# Shaping a nanobody against a bacterial DUF1330 protein

The target is a bacterial DUF1330 domain-containing protein: MSKIYQVVTYLEINDDAALARYAELAGPAISAAGGRFISRGLPVGTQELGQITRTVIIEWDDLDTAKQGFSSPAYKKALSLLGNSAKRDIRYLEAIGHA

The starting nanobody is: EVQLVESGGGLVQAGGSLRLFCAASGFILEYYLMAWLRQAPGKRREWVADIVTRNTANYADSVKDRFTISRDNAKNTVSLQMNSLKPEDTAIYFCARMADGVSYNNPDLDIRYAYWGQGTQVTVSS

This is the structural model for those sequences.
């Protein structure tokens, strides 16, 4: 099974304090579920339609592990803090050339 | 409430230096690209510099190698060190926060930046 890369792009942040509180709980919840943060922050470069907005990349062993992580009580508690405070584009991709 | 308050402007002779400060409140500085813009008398507002991370900043050709933008996310401040000042640097300088959902290369500065400070006057005499 190929590893999975989760790419999160923040399209709009309506309440960054709520986002910060979410992140304080979500980070540990994701890590405890087996997610590995690869990159997190503002893009240091852009091309074409690129936007300088918070972007996160998380590696998972497989998609089922990610789904279980986001169904966990710890993550659901974090998600309740976020509410409608941000609009996110979240995508999951298979790693290239990995078993 | 988002607020940006500039300070550090003043009168300085050509060849001198000034350091501008922008105090940010009501938002978490780390989440946003921050910029300095300026408007000279009778001219349109122009982009001067911006900063993405402590290590990544961009400058207009006219100020490159003379100005240095920096940010302190813990203090919620942005600063602009201005060296080797010239009379053409005379302007009101504004601190600005980039808008969500806009391309970095959007040429309309009123669309590119969502929030602006009141500005601080820099006057460079010959």

All structures and binding effects here are inferred by computation, not observed in experiments. Numbering runs sequentially along each chain, without an antibody scheme.

The site spans helix, strand and loop. The nanobody's first binding loop, CDR1, meets target D16 and L19 on a helix and reaches target I52 and R54. CDR2 covers hydrophobic target residues L42, V44 and I52. CDR3 touches target E12 and I13 on a strand and follows the target loop from E48 to I52.

Each design is built from, and compared with, the best so far: the incumbent. Residues belong to the nanobody unless marked as the target's.

## 1. Positions 27 and 103

Swapping F to I at position 27 and S to P at position 103 is predicted to boost binding. Position 27 still only grazes target D16. Proline keeps the contact with target L49 but loses serine's hydrogen bond to the target E48 backbone.

The gains appear elsewhere: Y31 meets target I13 and hydrogen-bonds to the target A20 backbone, while Y32 hydrogen-bonds to target D16. The pair may help CDR1 settle, and both swaps carry forward.

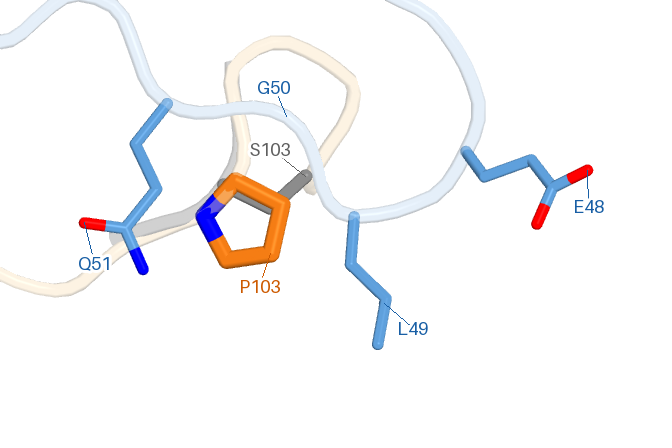
S (gray) to P (orange) at position 103, with target E48, L49, G50 and Q51 in blue. Only one of the repeated predictions is pictured each time, with dashes for its possible hydrogen bonds; the description keeps to bonds found in a majority of the models.

## 2. Positions 52 and 56

With V to F at position 52 and T to M at position 56, the design ranks far worse. V52 rests against target L42 and I52, and T56 against target V44. The larger replacements may crowd this patch, but the variant has no reliable placement to confirm that.

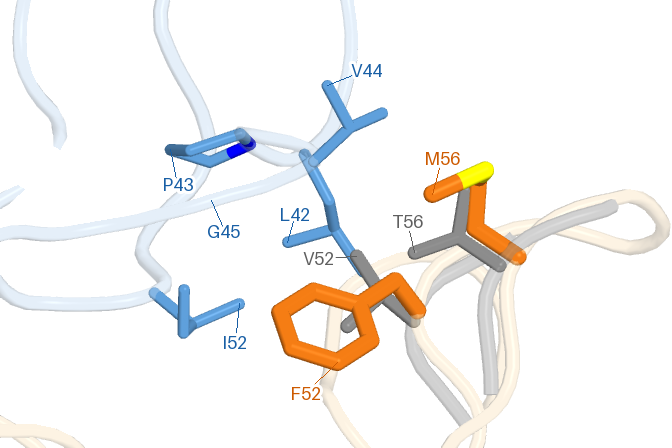
V to F at position 52 and T to M at position 56, near target L42, V44 and I52.

## 3. Positions 101 and 104

Changing G to A at position 101 and Y to I at position 104 makes the modelled interaction much weaker. In the incumbent, G101 skims target L11 and Q51, while Y104 lies against target I52 and shares a backbone hydrogen bond with target G50. No dependable complex emerges, perhaps because CDR3 needs glycine's flexibility, the aromatic ring, or both.

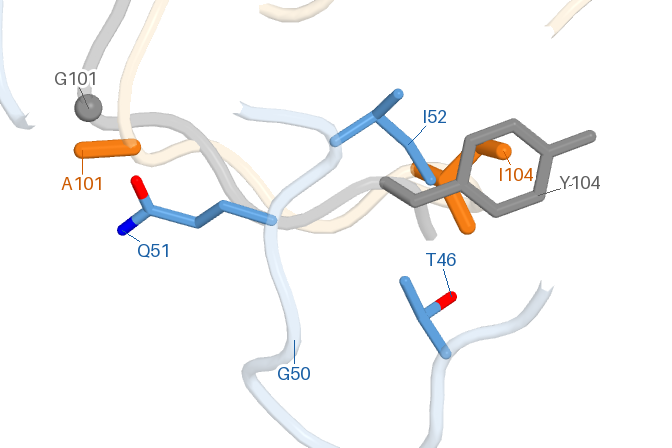
G to A at position 101 and Y to I at position 104, overlaid on the incumbent's pose near target G50, Q51 and I52.

## 4. Positions 52 and 53

V to N at position 52, together with T to V at position 53, is expected to hurt badly. The binding geometry becomes uncertain. T53 hardly reaches target V44, whereas V52 nestles against target L42 and I52, so placing a polar amide on that greasy patch is a plausible cause.

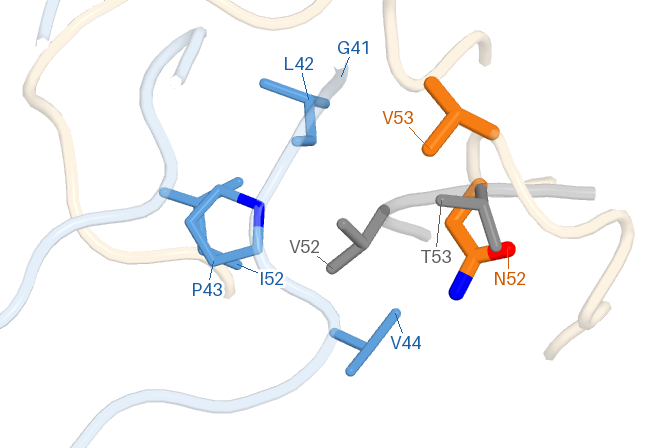
V to N at position 52 and T to V at position 53, beside target L42, V44 and I52.

## 5. Positions 28 and 52

The design with I to Y at position 28 and V to I at position 52 ranks about the same. Tyrosine keeps the backbone hydrogen bond to target D16 and adds target A17 and A20 as neighbours, while isoleucine extends to target V44. The extra contact brings no predicted gain, so the incumbent stays.

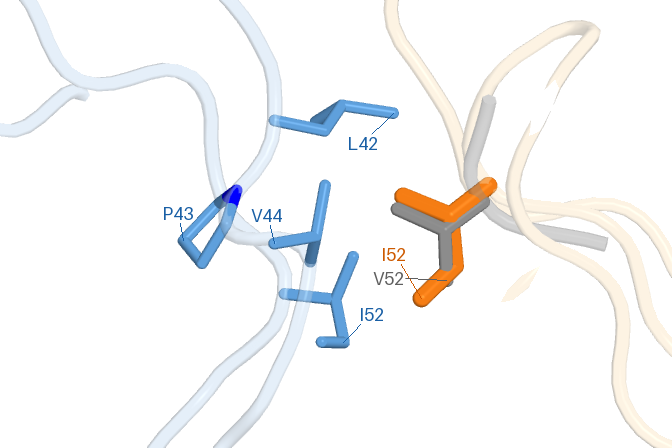
V to I at position 52, with target L42, P43, V44 and I52.

## 6. Positions 32 and 33

Swapping Y to D at position 32 and L to H at position 33 is predicted to diminish binding sharply. Y32 hydrogen-bonds to target D16, and L33 leans on target I52. The variant cannot be placed with confidence, but aspartate might repel target D16, and histidine may be too polar for leucine's job.

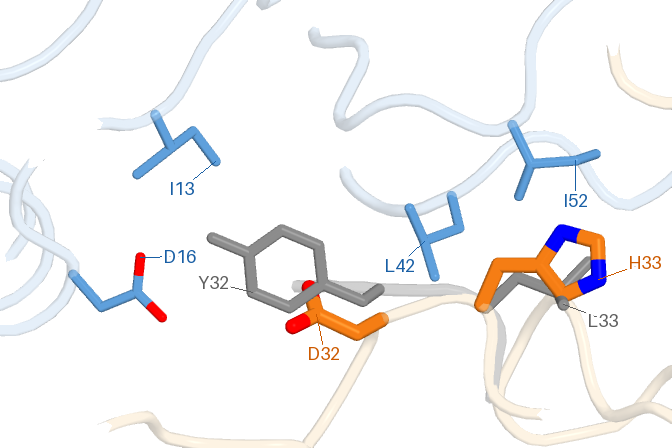
Y to D at position 32 and L to H at position 33, overlaid on the incumbent's pose near target D16 and I52.

## 7. Positions 33 and 101

L to M at position 33 and G to Y at position 101 give a design that ranks far worse. No trustworthy structure shows what replaces L33's contact with target I52. Both designs that replace G101 fare badly, hinting at little room near target Q51, though each carries a second swap.

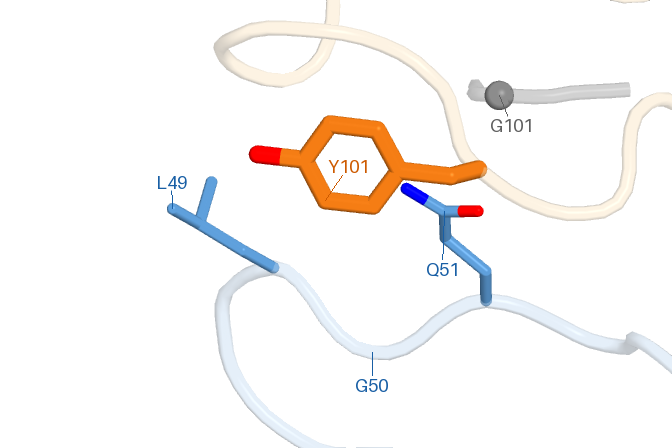
G to Y at position 101, overlaid on the incumbent's pose beside target L49, G50 and Q51.

## 8. Positions 31 and 100

Predicted binding holds level with Y to F at position 31 and D to N at position 100. Phenylalanine loses the hydrogen bond to target A20 but lies against it, retaining target I13, D16, L19 and R54. The ring may therefore matter more than the hydroxyl. N100 only brushes target E12, where D100 sat closely. Neither swap is kept.

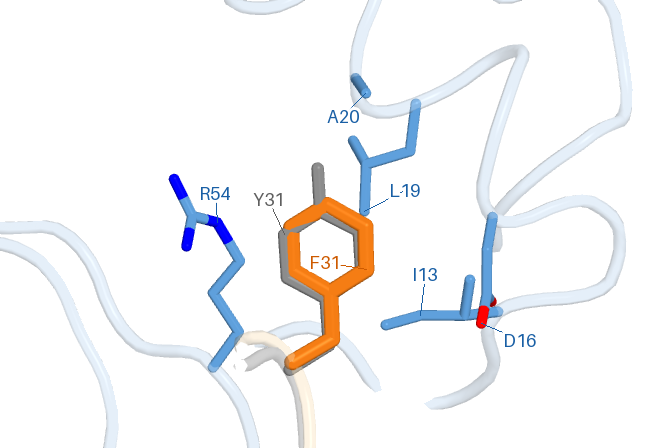
Y to F at position 31, among target I13, D16, L19, A20 and R54.

## 9. Positions 31 and 32

After Y to S at position 31 and Y to W at position 32, the nanobody is predicted to bind far worse. Its placement is unresolved. Serine is probably too small to cover Y31's broad footprint, and tryptophan may not reproduce Y32's hydrogen bond to target D16.

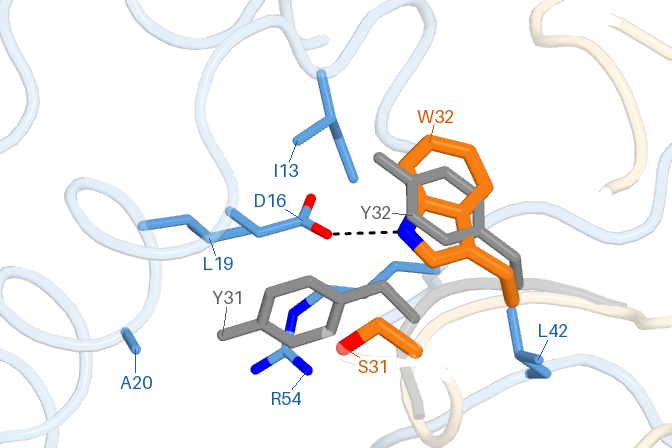
Y to S at position 31 and Y to W at position 32, near target I13, D16, L19 and R54.

## 10. Positions 56 and 100

T to Y at position 56, paired with D to N at position 100, ranks better. Y56 takes over threonine's contact with target V44, which V52 now also reaches, while N100 sits only loosely against the target strand. Since the earlier design containing N100 was level, better coverage of target V44 is a tempting explanation, though tyrosine is never tried alone. Both swaps join the incumbent.

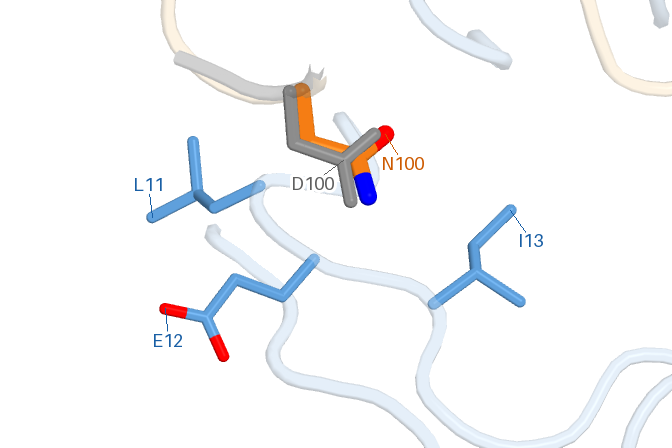
D to N at position 100, beside target L11, E12 and I13.

## 11. Positions 100 and 103

With N to M at position 100 and P to L at position 103, the modelled interaction gets stronger. Long, flexible methionine settles against target E12, I13 and T53, apparently filling space that asparagine left open. Leucine maintains the hydrophobic contact with target L49. G101 gains a backbone hydrogen bond to target Q51 as Y104 loses its own to target G50. This becomes the incumbent.

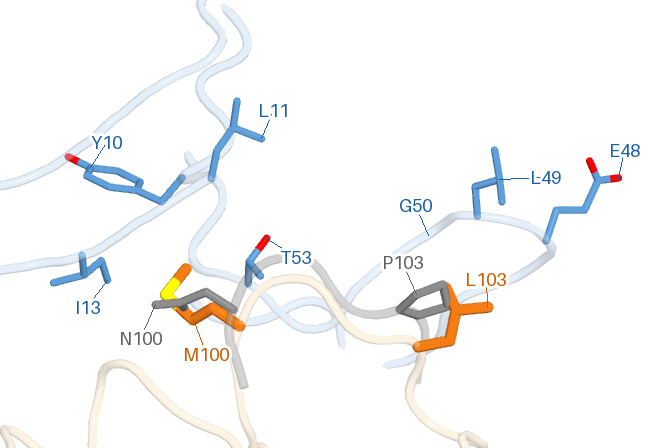
N to M at position 100 and P to L at position 103, with target I13, L49 and T53.

## 12. Positions 27 and 106

Reverting I to F at position 27 while swapping N to Y at position 106 is expected to hurt. Either residue at 27 just grazes target D16, and neither at 106 touches the target consistently. The contacts do not explain this loss.

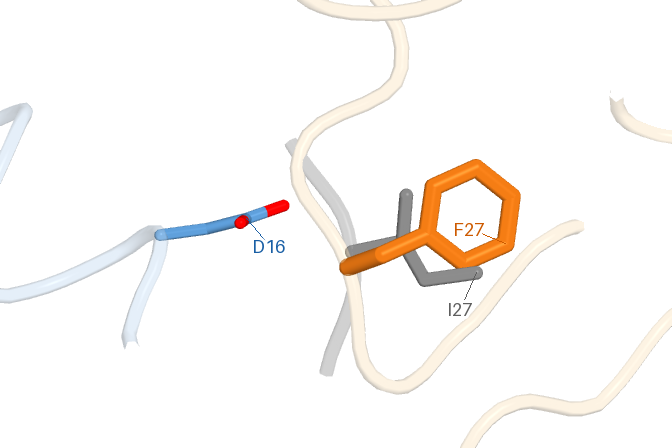
I to F at position 27, near target D16.

## 13. Positions 32 and 103

Y to R at position 32 plus L to F at position 103 ranks far worse. The new contacts look attractive: arginine forms a salt bridge with target D16 and a hydrogen bond to the target I13 backbone, and phenylalanine touches target Q51 as well as L49. Y31, however, loses target I13. CDR1 may be disturbed, but the contacts hardly account for so large a drop.

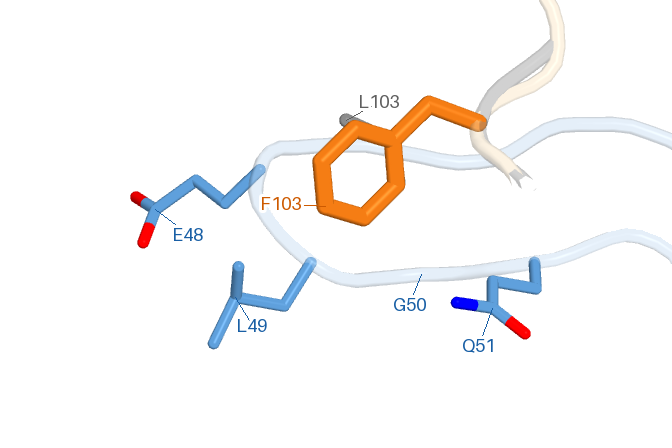
L to F at position 103, along target E48, L49, G50 and Q51.

## 14. Positions 26 and 98

Swapping G to N at position 26 and M to L at position 98 leaves predicted binding essentially unchanged. Position 26 loses a faint touch on target D16. M98, which initially lay against target I52, has no lasting contact by now, and leucine scarcely reaches that residue. Both positions look peripheral, and the incumbent stands.

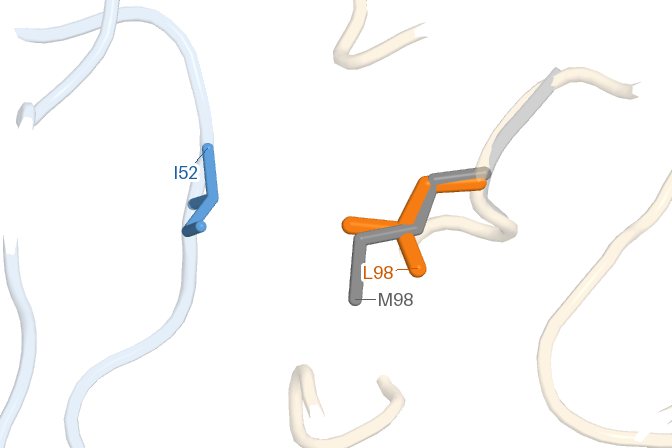
M to L at position 98, near target I52.

## 15. Positions 28 and 102

I to V at position 28 and V to A at position 102 rank level with the incumbent and are not adopted. V28 preserves both the packing and the backbone hydrogen bond with target D16, while position 102 still skims target Q51. The trimmed atoms seem to contribute little.

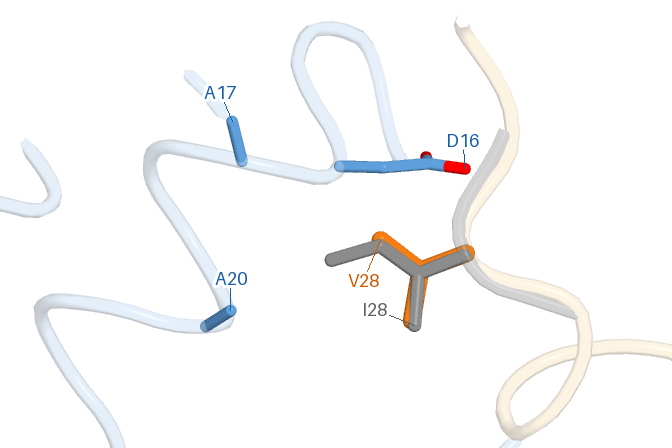
I to V at position 28, beside target D16, A17 and A20.

## 16. Positions 100 and 103

M to I at position 100 with L to Y at position 103 is predicted to diminish binding. Isoleucine trades target T53 for L11, and tyrosine stays on target L49. Y104 regains its backbone bond to target G50, but G101 loses its bond to target Q51 and Y31 leaves target I13. The shorter, branched residue or the larger ring may seat CDR3 less well.

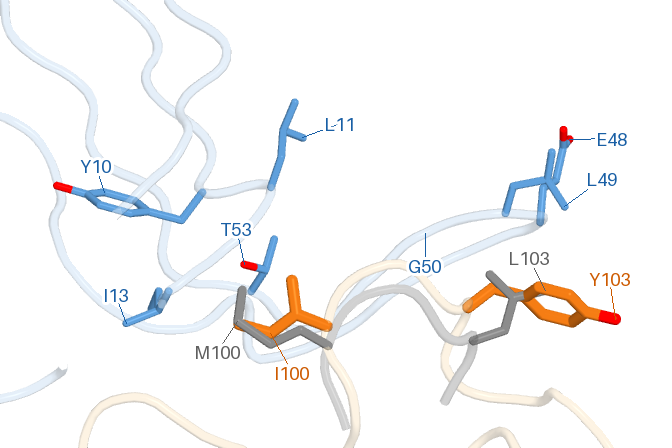
M to I at position 100 and L to Y at position 103, with target L11, I13, L49 and T53.

## 17. Positions 28 and 100

Combining I to V at position 28 with M to Y at position 100 makes no clear difference to the modelled interaction. V28 again holds target D16. Tyrosine retains methionine's partners, adds target Y10 and hydrogen-bonds to the target R54 backbone, while E30 gains a salt bridge with that arginine. A ring appears to fit here, but the incumbent remains.

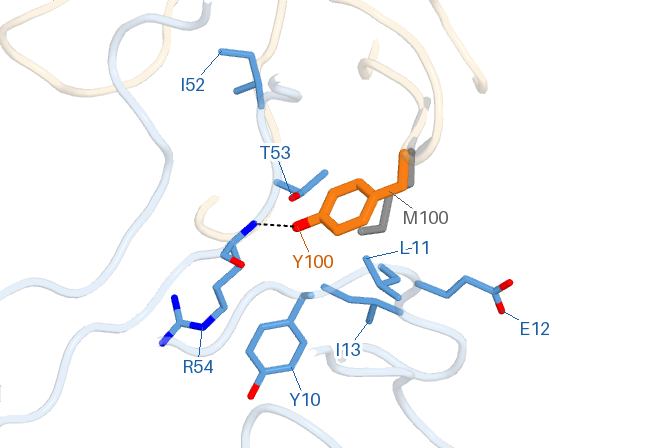
M to Y at position 100, among target Y10, E12, I13, T53 and R54.

## 18. Positions 28 and 102

The design with I to T at position 28 and V to P at position 102 is predicted to bind far worse. Both positions keep their contacts, and E30 gains the salt bridge to target R54, but L103 comes away from target L49. Proline may distort CDR3, although a cost from polar threonine cannot be excluded.

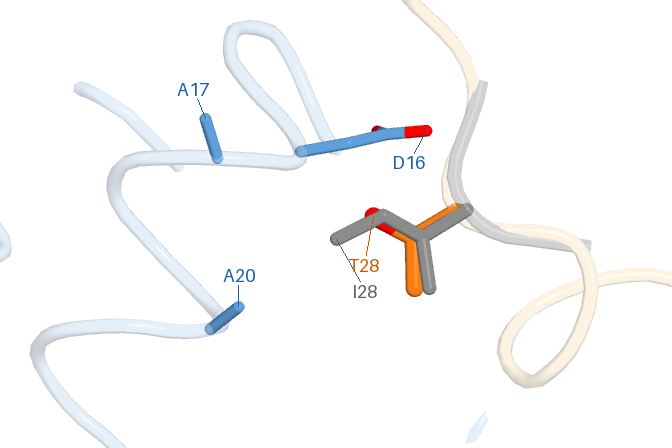
I to T at position 28, beside target D16, A17 and A20.

## What this target wants

The best overall is design 11, which ranks far better than the start and has a confidently predicted interface. It carries F to I at position 27, T to Y at position 56, D to M at position 100 and S to L at position 103.

Its sequence is: EVQLVESGGGLVQAGGSLRLFCAASGIILEYYLMAWLRQAPGKRREWVADIVTRNYANYADSVKDRFTISRDNAKNTVSLQMNSLKPEDTAIYFCARMAMGVLYNNPDLDIRYAYWGQGTQVTVSS

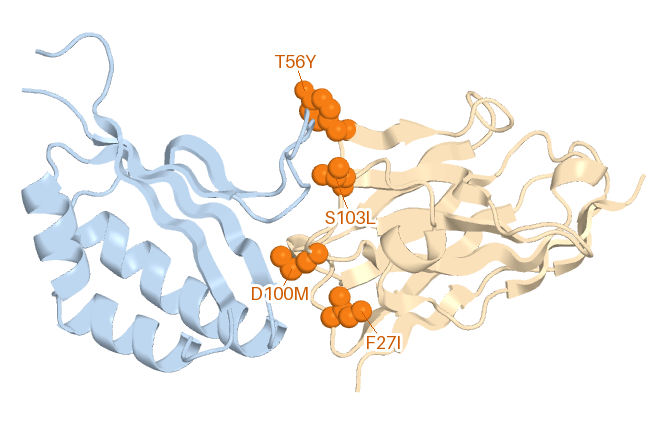
The final complex, with the target pale blue, the nanobody pale orange and side chains that differ from the start as orange spheres.

At the target helix, the predictions favor an aromatic ring at position 31, with Y32 and the backbone of position 28 hydrogen-bonding to target D16. Isoleucine, valine and tyrosine all appear acceptable at 28. Over target L42, V44 and I52, they favor hydrophobic cover from L33, valine or isoleucine at 52, Y56 and Y104. In CDR3, they favor methionine or tyrosine at 100 to reach target I13 and T53, glycine at 101, and leucine at 103 against target L49.

Because the swaps come in pairs, the warnings are tentative. The predictions disfavor an aromatic or polar residue at 52, a small one at 31, a charge at 32, aromatic rings at 103, proline at 102, and replacing L33, G101 or Y104. Extra contacts, even salt bridges, do not by themselves improve predicted binding.